# Fitting a nanobody to a small greasy patch with a charged rim

How do you cover a small hydrophobic patch while satisfying the charges and exposed backbone around it? That is the problem at this site on the DUF5615 family PIN-like protein from Halorutilus salinus, where leucine, valine and tyrosine lie among acidic and basic side chains.

Target sequence: MGFVADEHVPSAVINALRSKGYNVLHAPEVYAQGDDDPELLQNCAKDGRVLLTNDRDFVRLADEKEHSGVIIYTDQKRPPREVLRAVIRIDDAYSGNLKNRTVWLGGWV

Starting nanobody: QVQLVESGGGLVQAGGSLRLSCAASGSISSFDLMGWYRQAPGKQREVVATSISGGSTNYADSVKGRFTISRDNDKNTVDLQMNNLKPEDTADYYCRADPERGSSGDNSYWGQGTQVTVSS

Structure prediction before any mutation:
Amino acid sequence: MGFVADEHVPSAVINALRSKGYNVLHAPEVYAQGDDDPELLQNCAKDGRVLLTNDRDFVRLADEKEHSGVIIYTDQKRPPREVLRAVIRIDDAYSGNLKNRTVWLGGWV
Amino acid sequence: QVQLVESGGGLVQAGGSLRLSCAASGSISSFDLMGWYRQAPGKQREVVATSISGGSTNYADSVKGRFTISRDNDKNTVDLQMNNLKPEDTADYYCRADPERGSSGDNSYWGQGTQVTVSS
């Protein structure tokens, strides 16, 4: 399971996921500047990547478009290790396939 | 670890072409992201072109149609063909590579940079 973290995801979360062997890209460093939310979701889908975001607006976009998965985590105070453990549980539960699923990370901590 | 070495920079007239090359060497031989970035004096570093392994290529709007990224996963090289160069392309150009699977939490690797100057 590979990820794209949106611009607001802390580097500590990205680093924690990478330390466990996940492929994680930080969207501002990969995709062209000027990407809006629908464009970001489309880029993630094209690249077969799960979007990791703290932006609830992706819930509506994910209902409207095909995608490779969206994980919403809105509690910015979560320790990176809690975010990592939740991601591992989600990965295990869905056998690495989140196609067209929106998952709320808080339910998996 | 990994060392990235860029080559191919220099001085060129507007409308000219250059090819930048970047080779990765070291203990890591598999990369997820490889790409080219640039920084002009007094500006922040920006994405020029990226290549995701098994995925898309992406270009800054300012270089689309003029620049082409190419990648050889067997040689661990990433090249940037720059055509129809403009004075605003003048910058230090940096190669980047991100490991495909980091057992130790490795971050991005960067080259030392190669200077491109486009004269009018």

Numbering is sequential along each chain, with no antibody scheme applied. All structures here are predicted, and every verdict on binding is computed from them, not measured. Each candidate makes replacements in the working design, meaning the best nanobody so far.

## The central patch and its edges

The first candidate is Leu33Tyr/Asn58Ser/Tyr59Lys/Asn107Gly. In CDR1, Leu33 rests against target Leu25 and Val30, and in CDR2, Asn58 meets target Tyr31. Tyr59 and Asn107 only graze target Ala32 and Arg18, respectively. The result is a much poorer predicted binder, with no reliable placement on the target. Tyrosine may be too bulky at position 33, though the other replacements could share the blame.

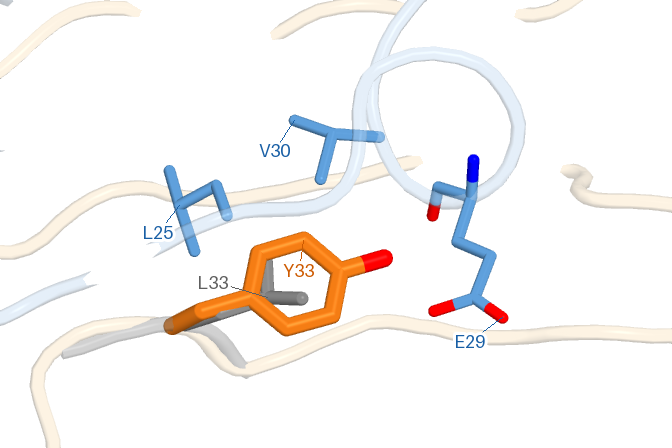
Leu33Tyr is overlaid on the earlier pose, with the old side chain gray, the new one orange, and target Leu25, Glu29 and Val30 blue. The close-ups each come from a single predicted structure, whose polar contacts are dashed; some don't hold up in repeat predictions, and the text doesn't count them.

Next comes Ile52Trp/Glu100Gln/Arg101Ile/Asn107Leu. Ile52 of CDR2 nestles among target Leu25, Val30, Tyr31 and Asp47. In CDR3, the Glu100 backbone hydrogen-bonds to target Asn23, while Arg101 and Asn107 make glancing contacts. This set is predicted to impair binding severely. No dependable pose emerges, so crowding by the large indole ring is only a guess.

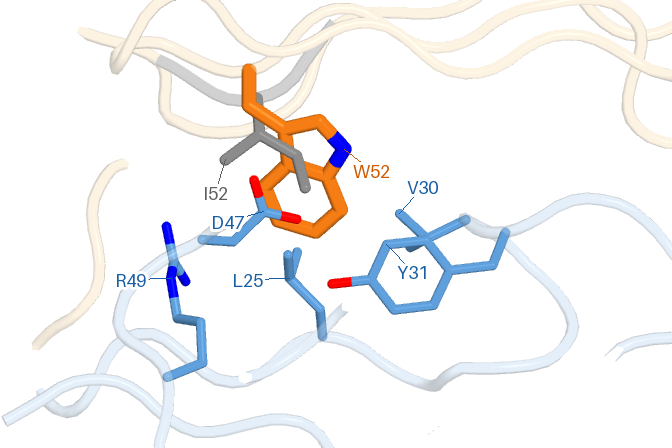
Ile52Trp is overlaid on the earlier pose beside target Leu25, Val30, Tyr31 and Asp47.

Ile52Gly/Gly55Thr/Arg96Lys/Gly102Ser removes that same isoleucine side chain and alters Arg96, which forms a salt bridge with target Glu29. Gly55 and Gly102 brush target Asp47 and Gly21. By the model, this candidate is far less likely to bind, and its position is again uncertain. Glycine plausibly leaves a hole over the hydrophobic patch, and lysine may not reproduce arginine's pairing geometry.

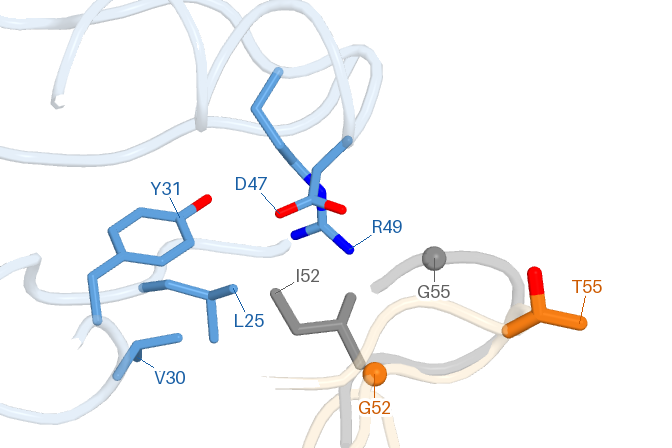
Ile52Gly/Gly55Thr is overlaid on the earlier pose near target Leu25, Val30, Tyr31 and Asp47.

Tyr59Phe/Asp98Ser/Ser103Ile/Gly105Met concerns the periphery. Tyr59, Asp98 and Gly105 lightly touch target Ala32, Leu25 and Arg18, and Ser103 has no lasting partner. The combination is computed to be strongly unfavorable. Phe59 still skims target Ala32, the other new residues make no stable contact, and binder Leu33 loses target Leu25. The added hydrophobic groups apparently find nothing to cover, although that hardly explains so large a drop.

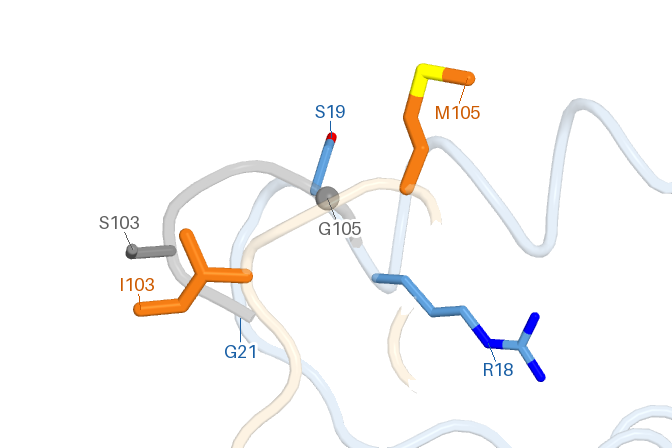
Ser103Ile/Gly105Met is shown with target Arg18, Ser19 and Gly21.

In Asp32Ser/Ser56Gly/Arg101Tyr/Asn107Val, two rim contacts change along with two marginal CDR3 residues. Asp32 forms a salt bridge with target Arg49. Ser56 leans on target Lys46 and hydrogen-bonds to target Asp47 through both backbone and hydroxyl. The replacements are predicted to be very damaging. Ser32 now bonds to target Asn23, and Gly56 keeps only the backbone bond. Binder Thr57 and Asn58 gain hydrogen bonds in the Lys46 and Asp47 region of the target, but these seem not to repay the losses.

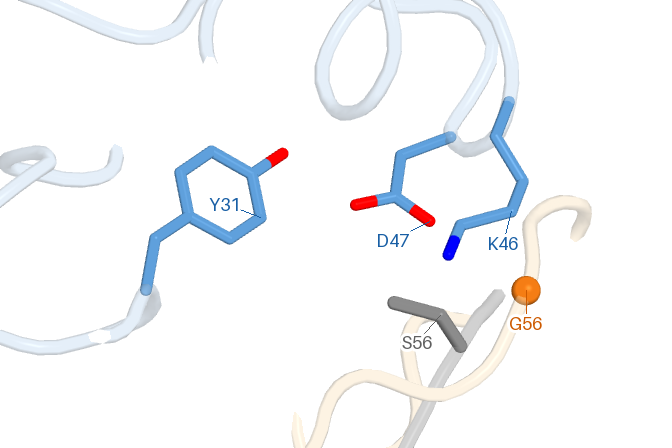
Ser56Gly is shown with target Tyr31, Lys46 and Asp47.

Thr50Ile/Ile52Tyr/Ser53Asp/Glu100Thr returns to the center. Thr50 lies against target Val30 and hydrogen-bonds to its backbone, Ile52 covers the patch, Ser53 has no steady partner, and Glu100 bonds to target Asn23. This candidate is a far poorer predicted binder. It docks differently, with Ile50 on target Ala93 and Tyr52 on target Arg89, suggesting that the altered CDR2 no longer fits the original site. The starting nanobody remains the working design.

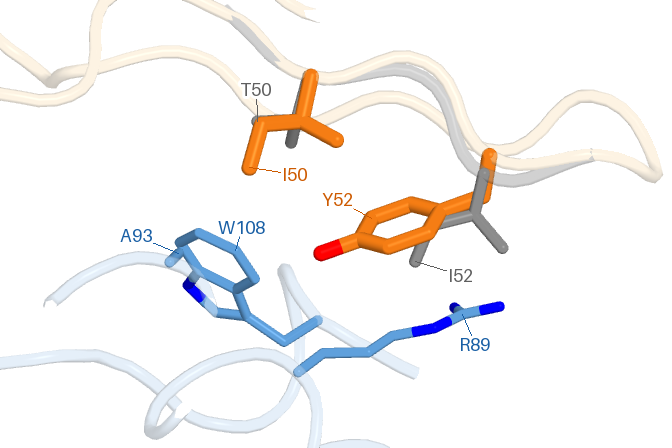
Thr50Ile/Ile52Tyr is shown near target Arg89, Ala93 and Trp108, with the old binder overlaid on the new pose.

## CDR3 and the target's loop and strand

Pro99Arg replaces a single CDR3 residue that just reaches target Asn23. It is predicted to improve binding and enters the working design. The arginine itself makes no more contact than the proline did. Instead, binder Gly102 and Ser103 gain backbone-to-backbone hydrogen bonds with target Gly21 and Arg18, and binder Asp32 gains a bond to target Asn23. Removing proline's ring constraint probably lets the loop settle against the target.

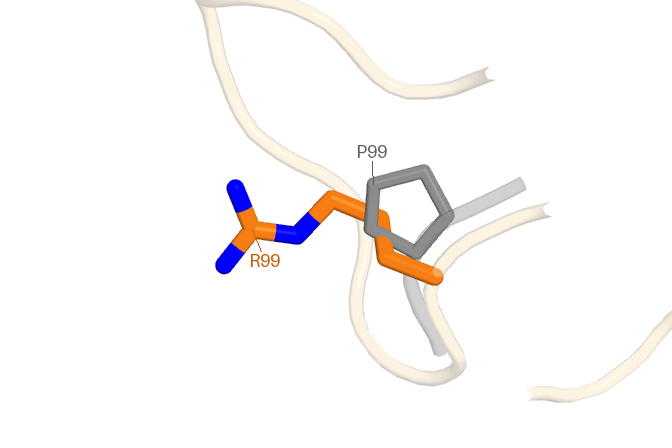
Pro99Arg is shown with no target residue near enough to draw.

On this background comes Leu33Pro/Arg99Lys/Ser103Asn/Asn107Tyr. Leu33 covers target Leu25 and Val30, Arg99 grazes target Asn23, and both Ser103 and Asn107 engage target Arg18. The set is computed to be highly unfavorable. Tyr107 makes contacts with target Arg18, Asn23 and Val24, the Lys99 backbone bonds to target Asn23, and Asn103 meets target Lys20. However, Pro33 misses target Val30, and the backbone bonds from binder positions 100, 102 and 103 disappear. The new contacts may come at the expense of the loop's fit.

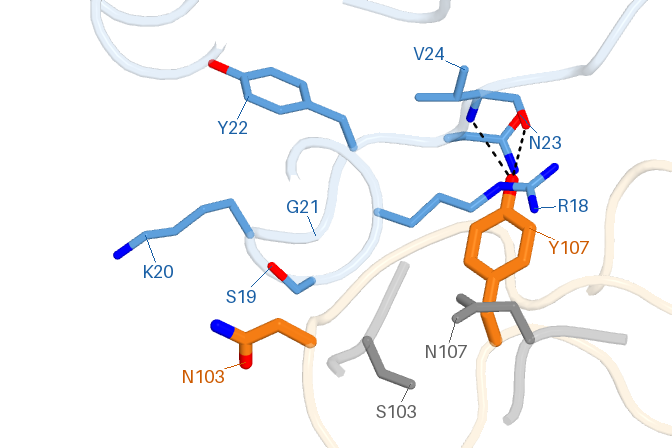
Ser103Asn/Asn107Tyr is shown along the target stretch from Arg18 to Val24.

Asp98Leu, on its own, exchanges a carboxylate that skims target Leu25 for a hydrocarbon side chain. The model makes this candidate much less likely to bind. Leu98 only brushes target Leu25 and Glu29. Binder Glu100 comes against target Leu25, while binder Asp32, Val47 and Ile52 lose target Arg49, Ala32 and Tyr31, respectively. Pressing a charged residue onto a greasy one could be part of the cost.

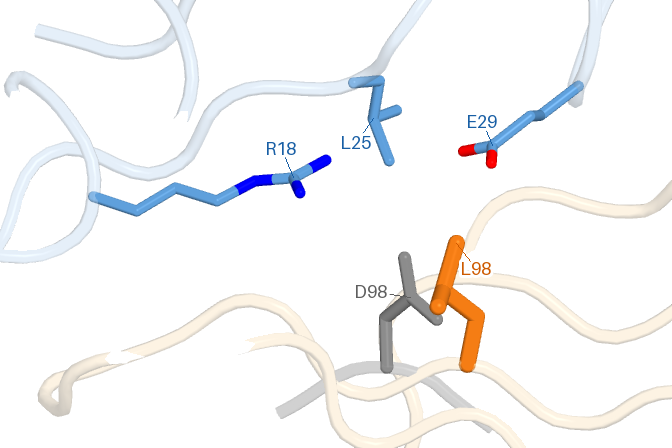
Asp98Leu is shown with target Arg18, Leu25 and Glu29.

Asp98Leu/Glu100Ala/Arg101Val/Ser104Pro repeats that replacement with others nearby. Beforehand, Glu100 bonds through its backbone to target Asn23, Arg101 grazes target Gly21, and Ser104 rests on target Ser19. This is a better predicted binder, and all four replacements join Arg99 in the working design.

Leu98 now lies against target Glu29. Ala100 fits against target Asn23, Val24 and Leu25, and its backbone hydrogen-bonds to target Arg18 and to the main chain of target Val24. Val101 covers target Gly21 and Tyr22, and Pro104 meets target Asn15. The salt bridge from binder Asp32 to target Arg49 is lost, so it appears dispensable here. Smaller, uncharged residues probably let CDR3 approach the target strand closely enough to pair backbones. None can be credited alone, but the effect of Leu98 evidently depends on its neighbors.

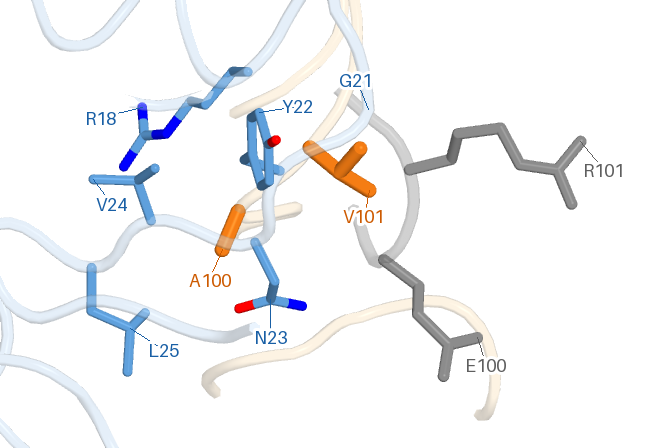
Glu100Ala/Arg101Val is shown with target Arg18 and Gly21 through Leu25, with the old binder overlaid on the new pose.

## The CDR2 rim and the CDR3 flank

Ser56Lys puts a positive charge where serine touches target Lys46 and bonds to target Asp47. It is predicted to be severely damaging. Lys56 still touches target Lys46, but both the backbone and side-chain bonds to Asp47 vanish, and no salt bridge replaces them. A short hydroxyl seems to suit this carboxylate better than a long amine, which the target's own lysine may also repel.

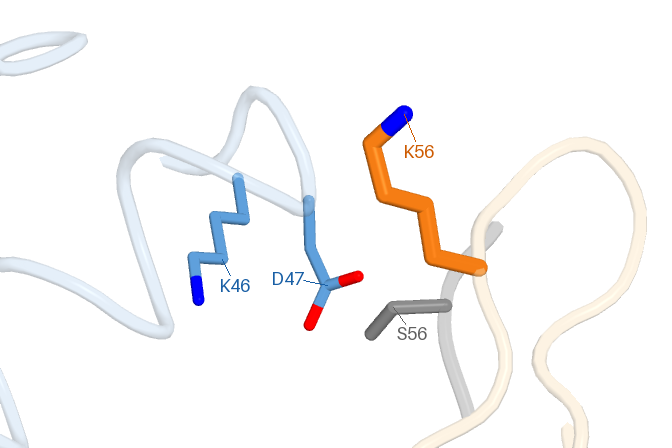
Ser56Lys is shown with target Lys46 and Asp47.

Ser56Thr/Arg99Pro/Val101Ser/Pro104Ser keeps a hydroxyl at the rim while changing CDR3, where Arg99 skims target Arg18, Val101 covers target Gly21 and Tyr22, and Pro104 meets target Asn15. Predicted binding is greatly impaired. Thr56 preserves the serine's bonds, Ser101 trades valine's packing for a backbone bond to target Asn23, and Ser104 hardly reaches the target. CDR3 is therefore the likelier cause, and the return of the salt bridge to target Arg49 does not compensate.

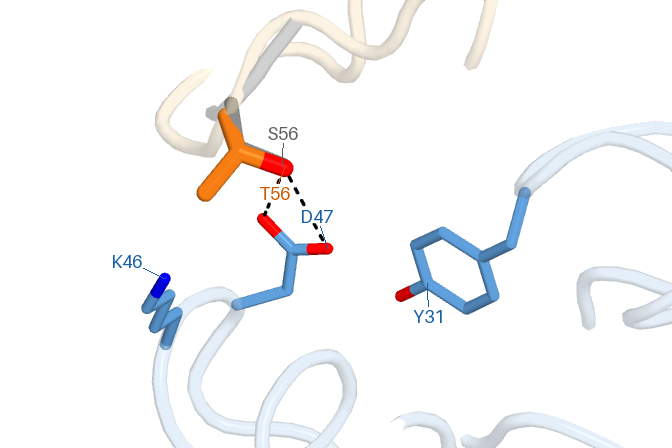
Ser56Thr is shown with target Tyr31, Lys46 and Asp47.

A related candidate, Ser56Thr/Arg99Pro/Ala100Asp/Val101Arg, places charges where Ala100 and Val101 hug the target's loop and strand. It too is computed to be strongly unfavorable. The pose shifts, and binder residues 99 to 101 retain only faint contact with target Asn23, although Thr56 holds its bonds. Charged groups are costly to strip of water, which, together with the restored proline, may keep the loop away.

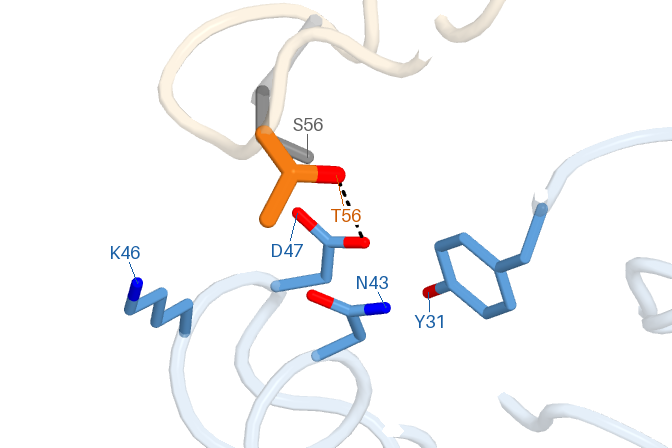
Ser56Thr is shown with target Tyr31, Asn43, Lys46 and Asp47.

Asn58Gln/Leu98Ile/Ala100Leu/Asn107Gly changes shape without changing charge. Asn58 sits on target Tyr31, Leu98 on target Glu29 and Ala100 against the target strand, while Asn107 grazes target Arg18. The candidate is far less likely to bind, by the model, which finds no trustworthy pose. Leucine may not fit the space that alanine occupies, but there are no contacts to confirm this.

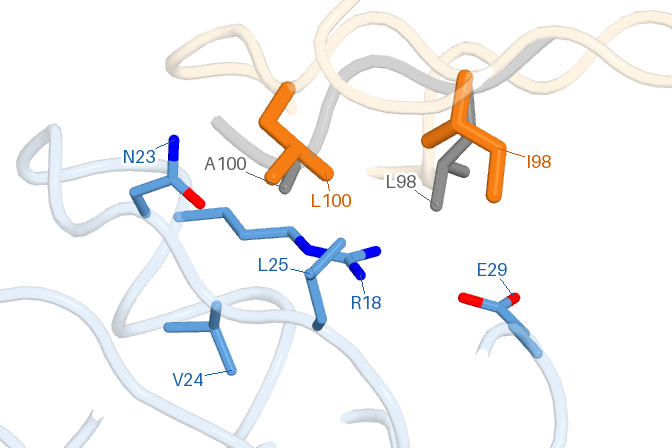
Leu98Ile/Ala100Leu is shown with target Arg18, Asn23, Val24, Leu25 and Glu29.

Pro104Gly swaps the rigid residue touching target Asn15 for the most flexible one. It is predicted to be tolerated, with essentially no change, and the working design keeps proline. Gly104 has no persistent contact. Binder Val101 gives up target Tyr22 and takes over target Asn23 from binder Ala100. The contact with Asn15 thus seems to contribute little.

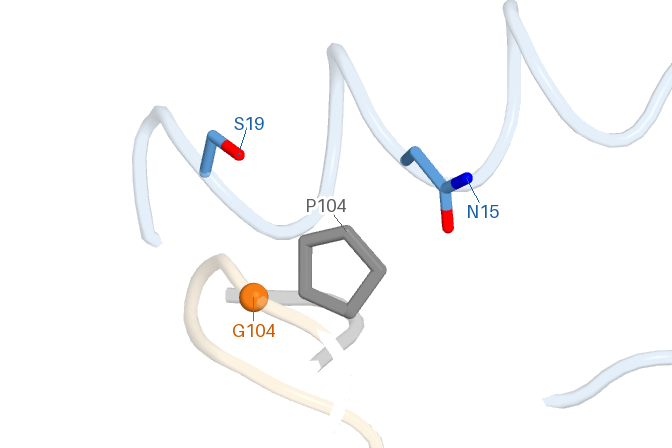
Pro104Gly is shown with target Asn15 and Ser19.

## CDR1 and CDR2 around the patch

In Asp32Gly/Ser56Thr/Asn58Gln/Ser103Arg, the outgoing Asp32 bonds to target Asn23, Ser56 bonds to target Asp47, Asn58 rests on target Tyr31, and Ser103 brushes target Ser19. The outcome is a much poorer predicted binder. Gly32 loses contact, while the other three keep their partners. Binder Leu33 moves from target Glu29 to Leu25, and framework Val47 comes off target Val30 and Tyr31. Losing the CDR1 hydrogen bond may loosen this wider packing, though its effect is not isolated.

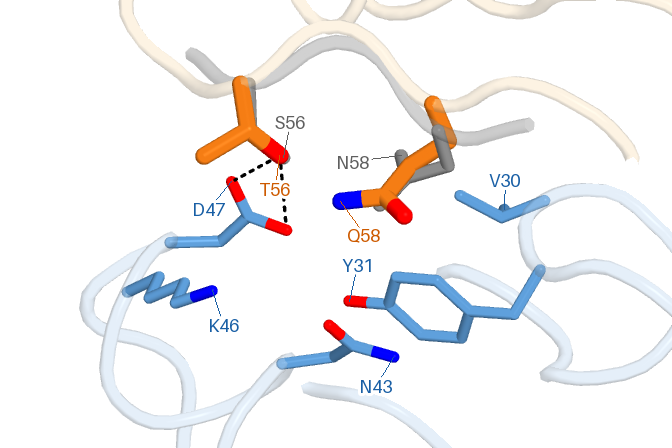
Ser56Thr/Asn58Gln is shown with target Val30, Tyr31, Lys46 and Asp47.

Leu33Pro/Ile52Phe/Gly55Trp/Ser56Asn alters both loops. Leu33 touches target Glu29 and Val30, Ile52 covers target Leu25 and Val30, and Gly55 skims the target Asp47 to which Ser56 bonds. These replacements are predicted to impair binding sharply. Phe52 reaches target Tyr31 as well, and Asn56 bonds to target Lys46 and Asp47, but Pro33 keeps only target Val30 and Trp55 finds no partner. Binder Asp32 loses its bond to target Asn23, and Ala100 loses its packing on target Asn23 and Val24. Reshaping one side of the interface may unseat the other.

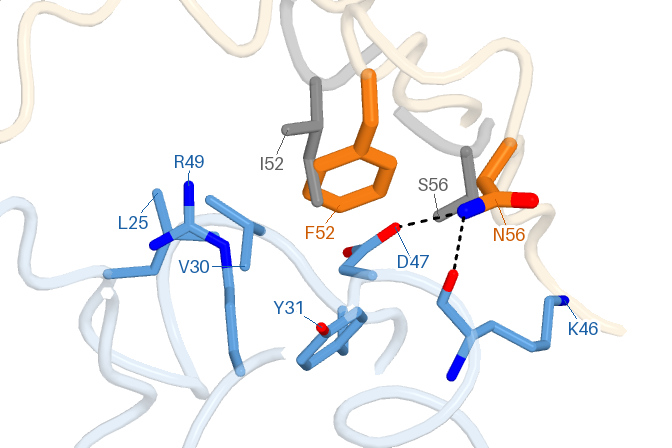
Ile52Phe/Ser56Asn is shown with target Leu25, Val30, Tyr31, Lys46 and Asp47.

## The interface as a whole

The best design overall carries Asp98Leu/Pro99Arg/Glu100Ala/Arg101Val/Ser104Pro, all in CDR3. It is a far better predicted binder than the starting nanobody, and its interface is modelled with confidence.

Final nanobody: QVQLVESGGGLVQAGGSLRLSCAASGSISSFDLMGWYRQAPGKQREVVATSISGGSTNYADSVKGRFTISRDNDKNTVDLQMNNLKPEDTADYYCRALRAVGSPGDNSYWGQGTQVTVSS

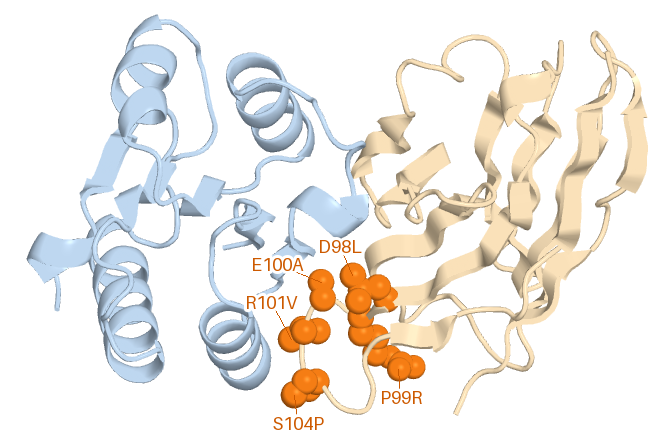
The final complex shows the target in pale blue and the binder in pale orange, with side chains that differ from the start as orange spheres.

The predictions favor medium-sized aliphatic residues over target Leu25, Val30 and Tyr31, supplied by binder Leu33, Val47 and Ile52. Around them, the favored design keeps polar anchors: Tyr37 and Thr50 bond to the target backbone, Arg96 pairs with target Glu29, Asp32 bonds to target Asn23, and the small hydroxyl of Ser56 meets target Asp47. In CDR3, they favor arginine over proline at 99, and Leu98 together with compact, uncharged Ala100 and Val101, an arrangement that pairs the loop's backbone with the target's. Position 104 accepts proline or glycine.

The clearest things to avoid, by the model, are lysine at 56 and Leu98 without its accompanying CDR3 replacements. Aromatics or glycine at 52, proline or tyrosine at 33, and bulk or charge at 100 also look unfavorable, although that evidence comes only from candidates with several replacements at once.